Interviewer: How does a nanobody grip the side of a helical bundle, where greasy side chains lie among charged ones? The target is a four-helix bundle copper-binding protein from Bacillaceae.

The target sequence is: MRHQSSSILVKANLLEECMNAFKYAAEVVEKGSHMKDELCLSCAEVCRTSAEECLLLTGSKEDPVYRMCLEYADLCEGLRHYVTEPKRRTGMRRSG

The starting nanobody is: EVQLVESGGGLVQAGGSLRLSCVASGIIDRSTPMAWYRQPPGNERDWVATIVGGVTIFADSVKGRFTVSRDNAKNTLYLQMNSLEPEDTATYYCWDFDRQIWGQGTLVTVSS

Predicted complex (target, then binder):
């Protein structure tokens, strides 16, 4: 059976969903939307859901796609702290 | 195959400034998420900064001291590092999220 080949295609789709969510959240933040917090958190949730689907598919938290989906989630949340003007903003995520 | 090549590293005194470049051999456009990571001697790679579109976000340890920009016409990503500290000593890597590739790295050494 070619379960691994199917898995590769599904994982590629999950990663693409995360990347598209992050790019959208970045556009929202760049335009200064008053809904940026809500939209960034929604995009982060998309990425976390994709990570969970990857985990269900592979059974491994060491899978590169799983880790990347979680990184996209963190990046989406980090966009909430983007400063377009001088002001006191803190709380950039540390990740590894 | 697209490759990333980092450059601009060197020895700099604490408090100094340095600008790193990452040149891609293929097109990087505004929507391509790119990042800088660094690997201090004997440690794992740590995230430093990410840019996508005109938006940048930074690790707390470098916020306010580092900036990121890109020149899409030259397929180049920049990291401007100011107010350098000895703990900024590391090999710096750029990362292309779309292509999932690293560059070879450029060493930055900050002396006190």
């Amino acid at each position: 059976m070619r379960h691994q080949s199917s898995s590769i295609l599904v994982k590629a789709n999950l990663l693409e969903e995360c990347m598209n969510a992050f790019k959208y959240a970045a556009e929202v933040v760049e335009k200064g939307s008053h809904m940026k917090d809500e939209l960034c958190l929604s995009c982060a949730e998309v990425c976390r859901t994709s990570a969970e689907e990857c985990l269900l598919l592979t059974g491994s938290k060491e899978d590169p796609v799983y880790r990347m989906c979680l990184e996209y989630a963190d990046l989406c949340e980090g966009l909430r702290h983007y400063v377009t003007e001088p002001k006191r903003r803190t709380g950039m995520r540390r990740s590894g | 195959e697209v490759q990333l090549v980092e450059s601009g590293g060197g020895l700099v005194q604490a408090g100094g400034s340095l600008r790193l470049s990452c040149v891609a051999s293929g097109i990087i456009d505004r929507s391509t998420p790119m990042a800088w990571y660094r690997q201090p001697p004997g440690n794992e790679r740590d995230w430093v900064a990410t840019i996508v579109g005109g938006v940048t976000i930074f690790a707390d340890s470098v916020k306010g001291r580092f900036t990121v920009s890109r020149d899409n016409a030259k397929n180049t990503l920049y990291l401007q590092m100011n107010s350098l500290e000895p703990e900024d000593t590391a090999t710096y890597y750029c990362w292309d999220f779309d292509r999932q590739i690293w560059g070879q790295g450029t060493l930055v050494t900050v002396s006190s």

Designer: It has to cover nonpolar surface without burying a charge unpaired. Every structure and binding effect here is computed, not measured. Numbering runs sequentially along each chain, without an antibody scheme. Each mutant is compared with the parent sequence, meaning the best design so far.

Interviewer: The starting nanobody has no reliable pose, so its V52, in CDR2, has no contacts to assign. What's the binding verdict on V52R?

Designer: Unfavorable: weaker predicted binding. The pose stays uncertain, so contacts can't explain the loss. We keep valine.

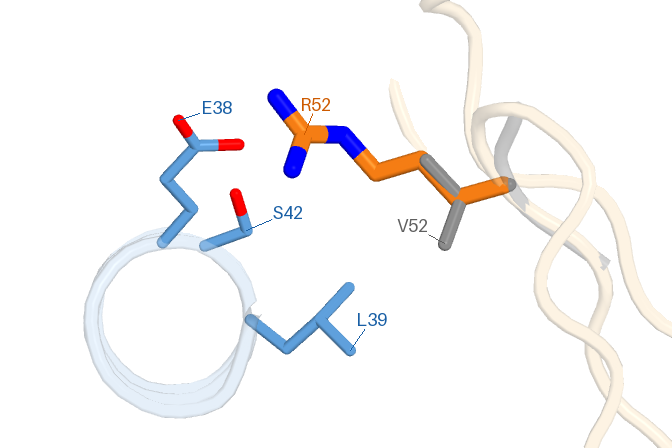
V52R near target E38, L39 and S42, with the old binder laid onto the new pose, the old side chain gray, the new one orange and target residues blue. The close-ups each come from a single predicted structure, whose polar contacts are dashed; the discussion ignores those that don't recur across predictions.

Interviewer: Binder V55, in the same loop, has no defined partners either. What verdict would you give V55I?

Designer: Neutral; predicted binding is flat. The extra carbon doesn't settle the pose, and the parent sequence stands.

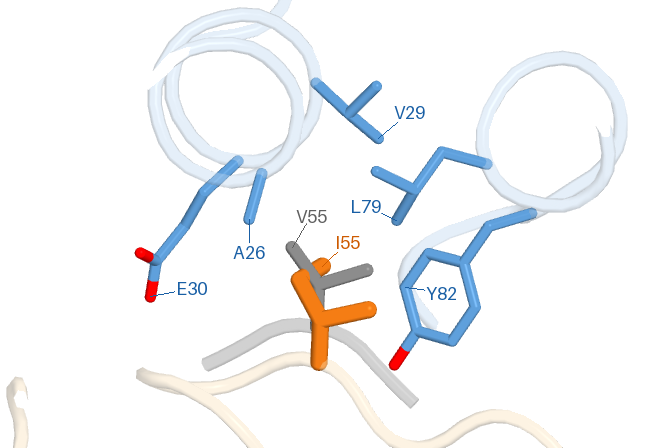
V55I with target A26, V29, E30, L79 and Y82.

Interviewer: Binder I57, also in CDR2, is likewise unplaced. If we make I57L, do we lose affinity?

Designer: No, we're predicted to gain it. A credible pose appears, with the leucine against target L75 and L79. Leucine branches one carbon farther from the backbone than isoleucine, which may let it fit between those helix side chains. I57L enters the parent sequence.

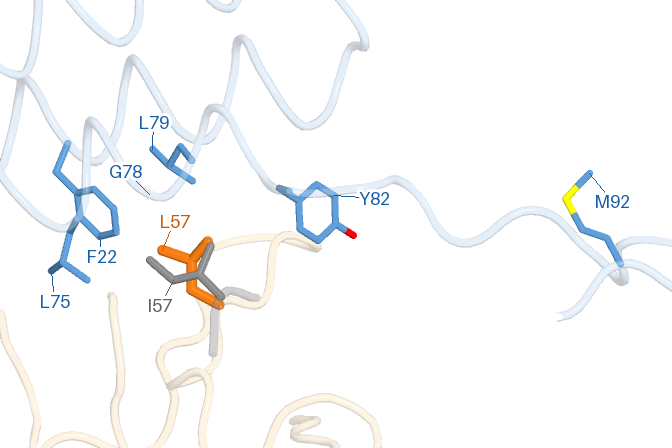
I57L with target F22, L75, G78, L79 and Y82.

Interviewer: In CDR3, binder F97 rests on target Y72 and L75. Is it true that F97W would leave binding unaffected?

Designer: No, binding is expected to drop. The pose becomes uncertain again. Perhaps the interface as it stands can't accommodate the larger ring, but there are no reliable contacts to check. F97 stays.

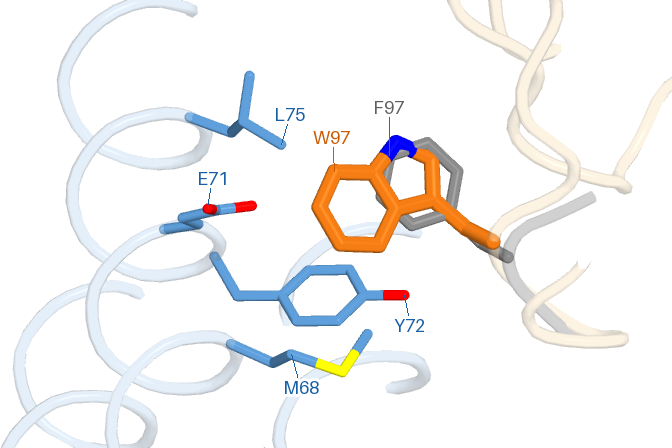
F97W with target M68, E71, Y72 and L75.

Interviewer: Binder L57 lies against target L75 and L79. Does L57E weaken binding?

Designer: Yes, by a large margin in the prediction, and no dependable pose remains. A carboxylate among leucines would give up water without gaining a partner, which is the likely cost. We keep L57.

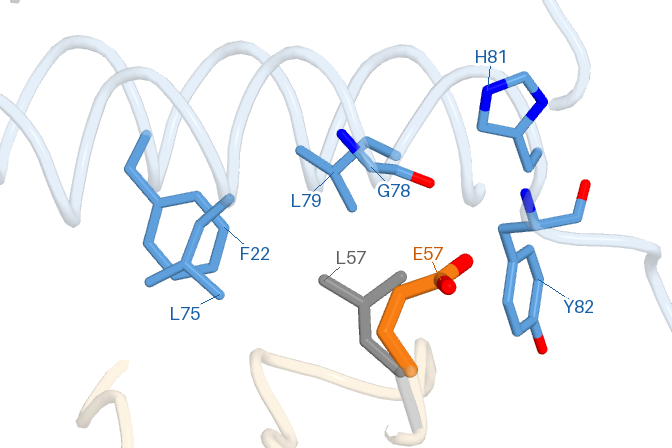
L57E laid onto the parent's pose, with target F22, L75, G78, L79 and Y82.

Interviewer: Binder P33, in CDR1, touches target F22 and K23. What's the binding verdict on P33V?

Designer: Favorable: stronger modelled binding. Valine has the same partners, but its surroundings adjust. The binder's S31 backbone now hydrogen-bonds to target K23, and its framework Y37 meets target E71, while binder V52 loses target A26 and binder V55 loses target L79. Removing the proline ring may let the loop seat differently while keeping a small nonpolar group here. P33V is carried forward.

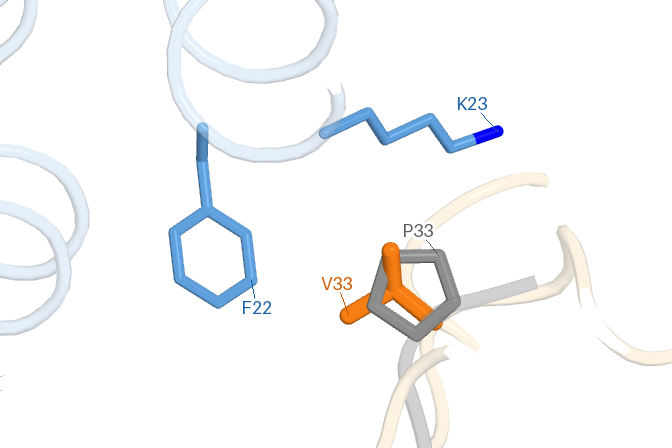
P33V with target F22 and K23.

Interviewer: Binder T56, in CDR2, only grazes target Y82, and binder Q100, in CDR3, contacts target L15. What verdict would you give T56A with Q100M?

Designer: Favorable; predicted binding goes up. A56 still just brushes Y82, while M100 reaches target M68 as well as L15. Binder L57 also picks up target G78. Methionine plausibly suits that greasy spot better than a polar amide, but the swaps come together, so neither can claim the credit. Both join the parent sequence.

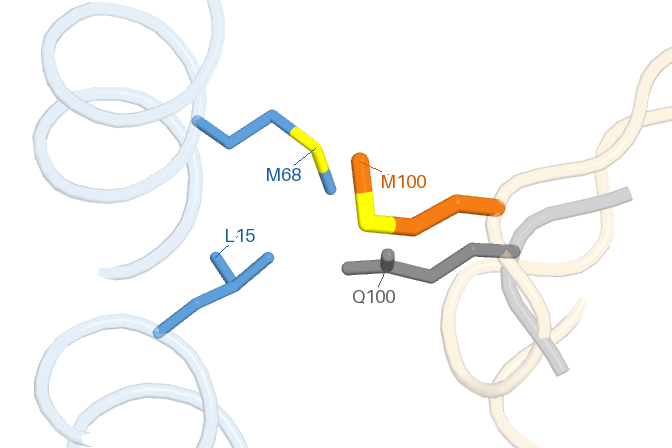
Q100M with target L15 and M68.

Interviewer: Binder V55 now sits on target E30 and Y82, and binder L57 on target F22, L75, G78 and L79. If we make V55T and L57I, do we lose affinity?

Designer: Yes, predicted affinity falls sharply, and the pose is no longer trustworthy. Returning to isoleucine undoes an earlier gain, so it is the natural suspect. But threonine also puts a hydroxyl where a methyl was, and the effects can't be separated. Neither is kept.

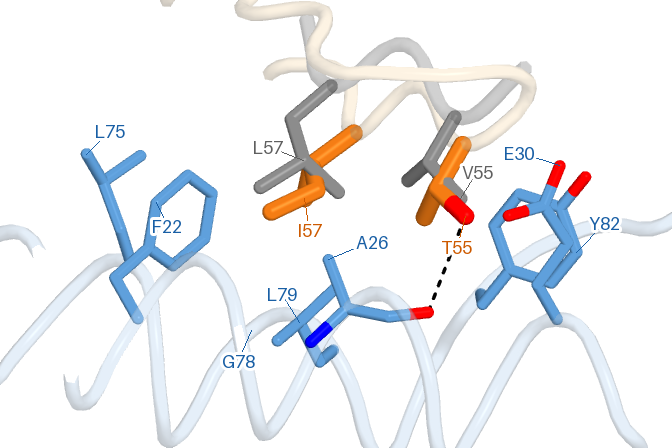
V55T and L57I with target F22, A26, E30, L75, L79 and Y82.

Interviewer: Binder F97 now spans target M68, Y72 and L75. Would F97L leave binding unaffected?

Designer: No, computed binding would drop. Leucine holds on to Y72 alone. It is still hydrophobic, but probably too small to bridge the patch as a flat ring does. The parent sequence is unchanged.

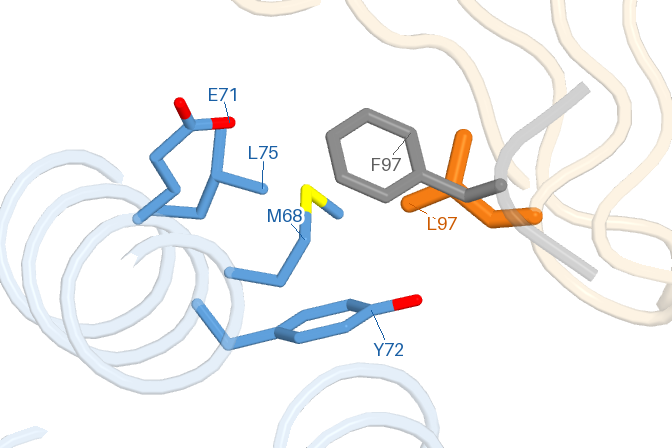
F97L with target M68, E71, Y72 and L75.

Interviewer: With F97 still on target M68, Y72 and L75, does F97W weaken binding in this parent sequence?

Designer: No, here it's predicted to strengthen it. Tryptophan covers target M68, E71 and Y72, giving up L75, and binder W95 loses its contact with M68. This same swap hurt before P33V, T56A and Q100M arrived. Those may have seated the binder so that a broader ring fits, though we can't say which matters. A swap's value depends on its background. W97 is carried forward.

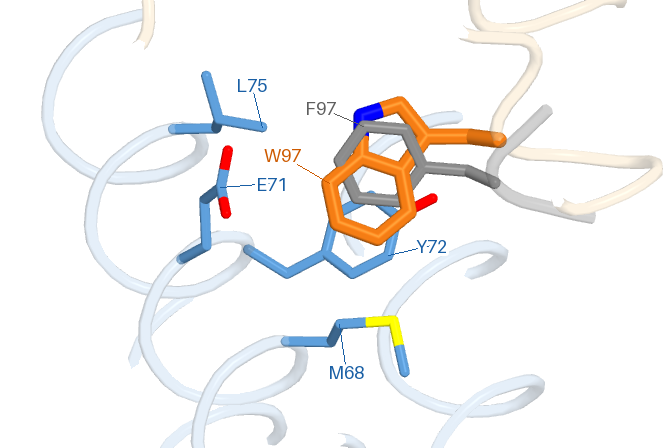
F97W with target M68, E71, Y72 and L75.

Interviewer: Binder F58, in CDR2, makes no lasting contact with the target. What's the binding verdict on F58Y?

Designer: Indifferent: no real change is predicted. Tyrosine finds no steady partner either, which probably explains why its hydroxyl matters little. A salt bridge appears between binder R45 and target E71, without an evident benefit. We keep F58.

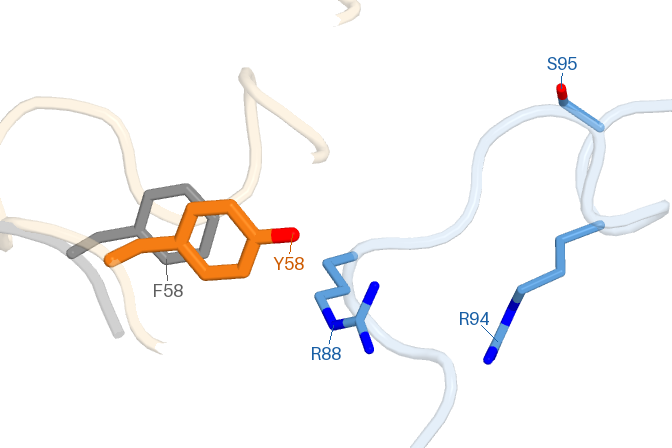
F58Y with target R88, R94 and S95.

Interviewer: Binder S31 hydrogen-bonds through its backbone to target K23, and binder L57 nestles among target F22, L75, G78 and L79. What verdict would you give S31T with L57M?

Designer: Unfavorable; modelled binding goes down. Both new residues keep the old partners, so the contacts don't explain it. Flexible methionine may fit less snugly than leucine, or branched threonine may strain CDR1. Both are dropped.

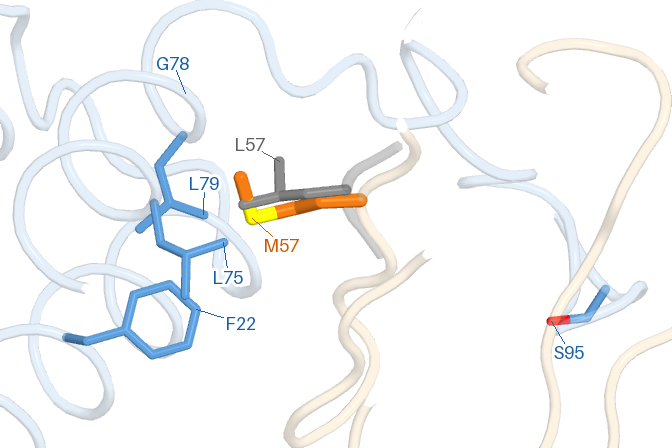
L57M with target F22, L75, G78 and L79.

Interviewer: Binder S31 still has that backbone bond to target K23. If we make S31N, do we lose affinity?

Designer: No, predicted affinity is kept. The bond persists, as one might expect when it doesn't use the side chain. With nothing gained, serine stays.

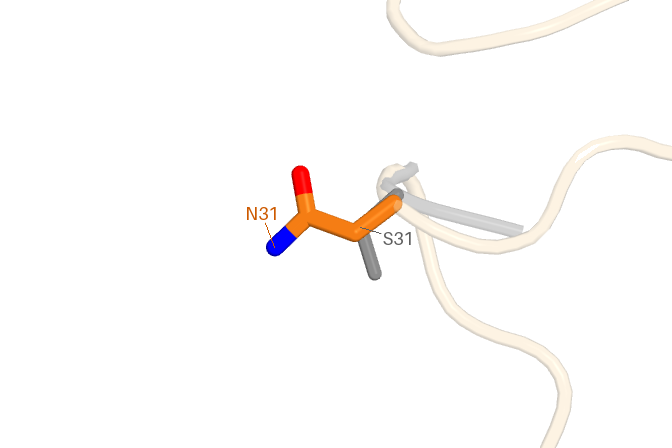
S31N, with no target residue close enough to be drawn.

Interviewer: In CDR2, the backbone of binder G54 hydrogen-bonds to target E30 and Y82, while binder A56 skims Y82. Is it true that G54H with A56Y would leave binding unaffected?

Designer: No, it's predicted to drop steeply. H54 keeps the backbone bonds and adds a hydrogen bond to E30, and the Y56 backbone bonds to Y82. But the pose shifts. Binder framework residues E44, R45 and D46 engage target R67, while binder R30 loses its salt bridge to target E30, binder T50 leaves target L75, and binder L57 leaves target G78. The added bulk may lever the binder off its seat, trading good contacts for poorer ones. We take neither swap.

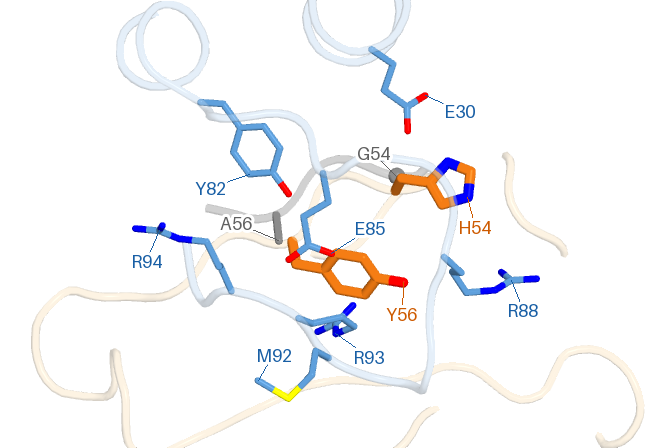
G54H and A56Y with target E30, Y82, E85, R88 and M92.

Interviewer: Binder A56 has only that glancing contact with target Y82. Does A56S weaken binding?

Designer: No, binding looks unaffected in the model. Serine touches Y82 just as lightly, suggesting that this edge position accepts a small side chain, polar or not. Alanine remains.

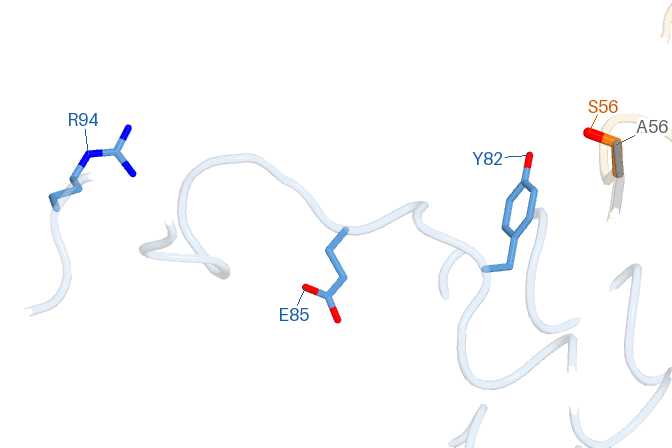
A56S with target Y82, E85 and R94.

Interviewer: The binder's backbone bonds to target K23 at S31, and to target E30 and Y82 at G54. What's the binding verdict on S31N with G54F?

Designer: Unfavorable: weaker predicted binding. Those bonds all survive, and F54 adds packing against target E30. Since S31N alone is neutral, G54F is the likelier cause. Glycine may allow a loop shape that larger residues strain, and a carboxylate is a poor neighbor for a phenyl ring. That would fit both mutants that lose G54 faring worse. The parent sequence stands.

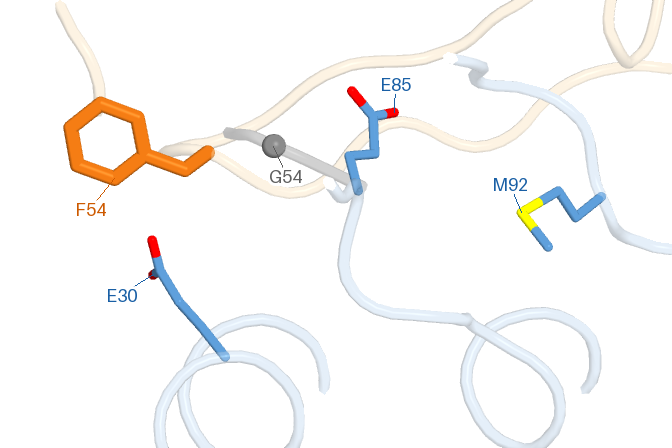
G54F with target E30, E85 and M92.

Interviewer: Which design comes out best overall?

Designer: The one carrying P33V, T56A, I57L, F97W and Q100M. It is predicted to bind far better than the start, with a confidently modelled interface.

Its sequence is: EVQLVESGGGLVQAGGSLRLSCVASGIIDRSTVMAWYRQPPGNERDWVATIVGGVALFADSVKGRFTVSRDNAKNTLYLQMNSLEPEDTATYYCWDWDRMIWGQGTLVTVSS

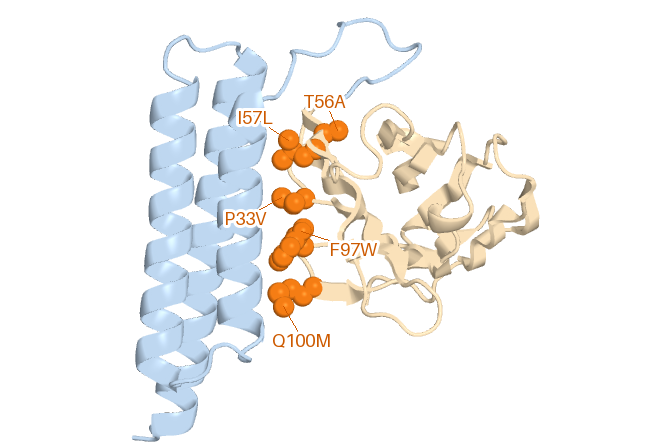
The whole final complex, with the target pale blue, the binder pale orange and side chains that differ from the start as orange spheres.

Interviewer: So what does this target want from a binder?

Designer: The predictions favor well-shaped nonpolar side chains on its helices. Leucine at binder position 57 fits among target F22, L75, G78 and L79, with binder V33, W47, T50 and V52 also covering F22 or L75. Position 97 favors an aromatic ring over target M68 and Y72, with tryptophan preferred only in the later background. Binder M100 extends the cover to target L15, and binder V55 rests on target E30 and Y82.

Polar contacts flank that packing. Binder R30 pairs with target E30, binder D98 with target K23, and binder Y37 hydrogen-bonds to target E71. The binder's backbone reaches target K23 at S31, and target E30 and Y82 at G54.

The predictions favor keeping glycine at 54 and a small residue at 56, with some latitude at 31 and 58. They argue against charge or isoleucine at 57, shrinking 97 to leucine, and adding bulk at the CDR2 tip, even when it brings new contacts.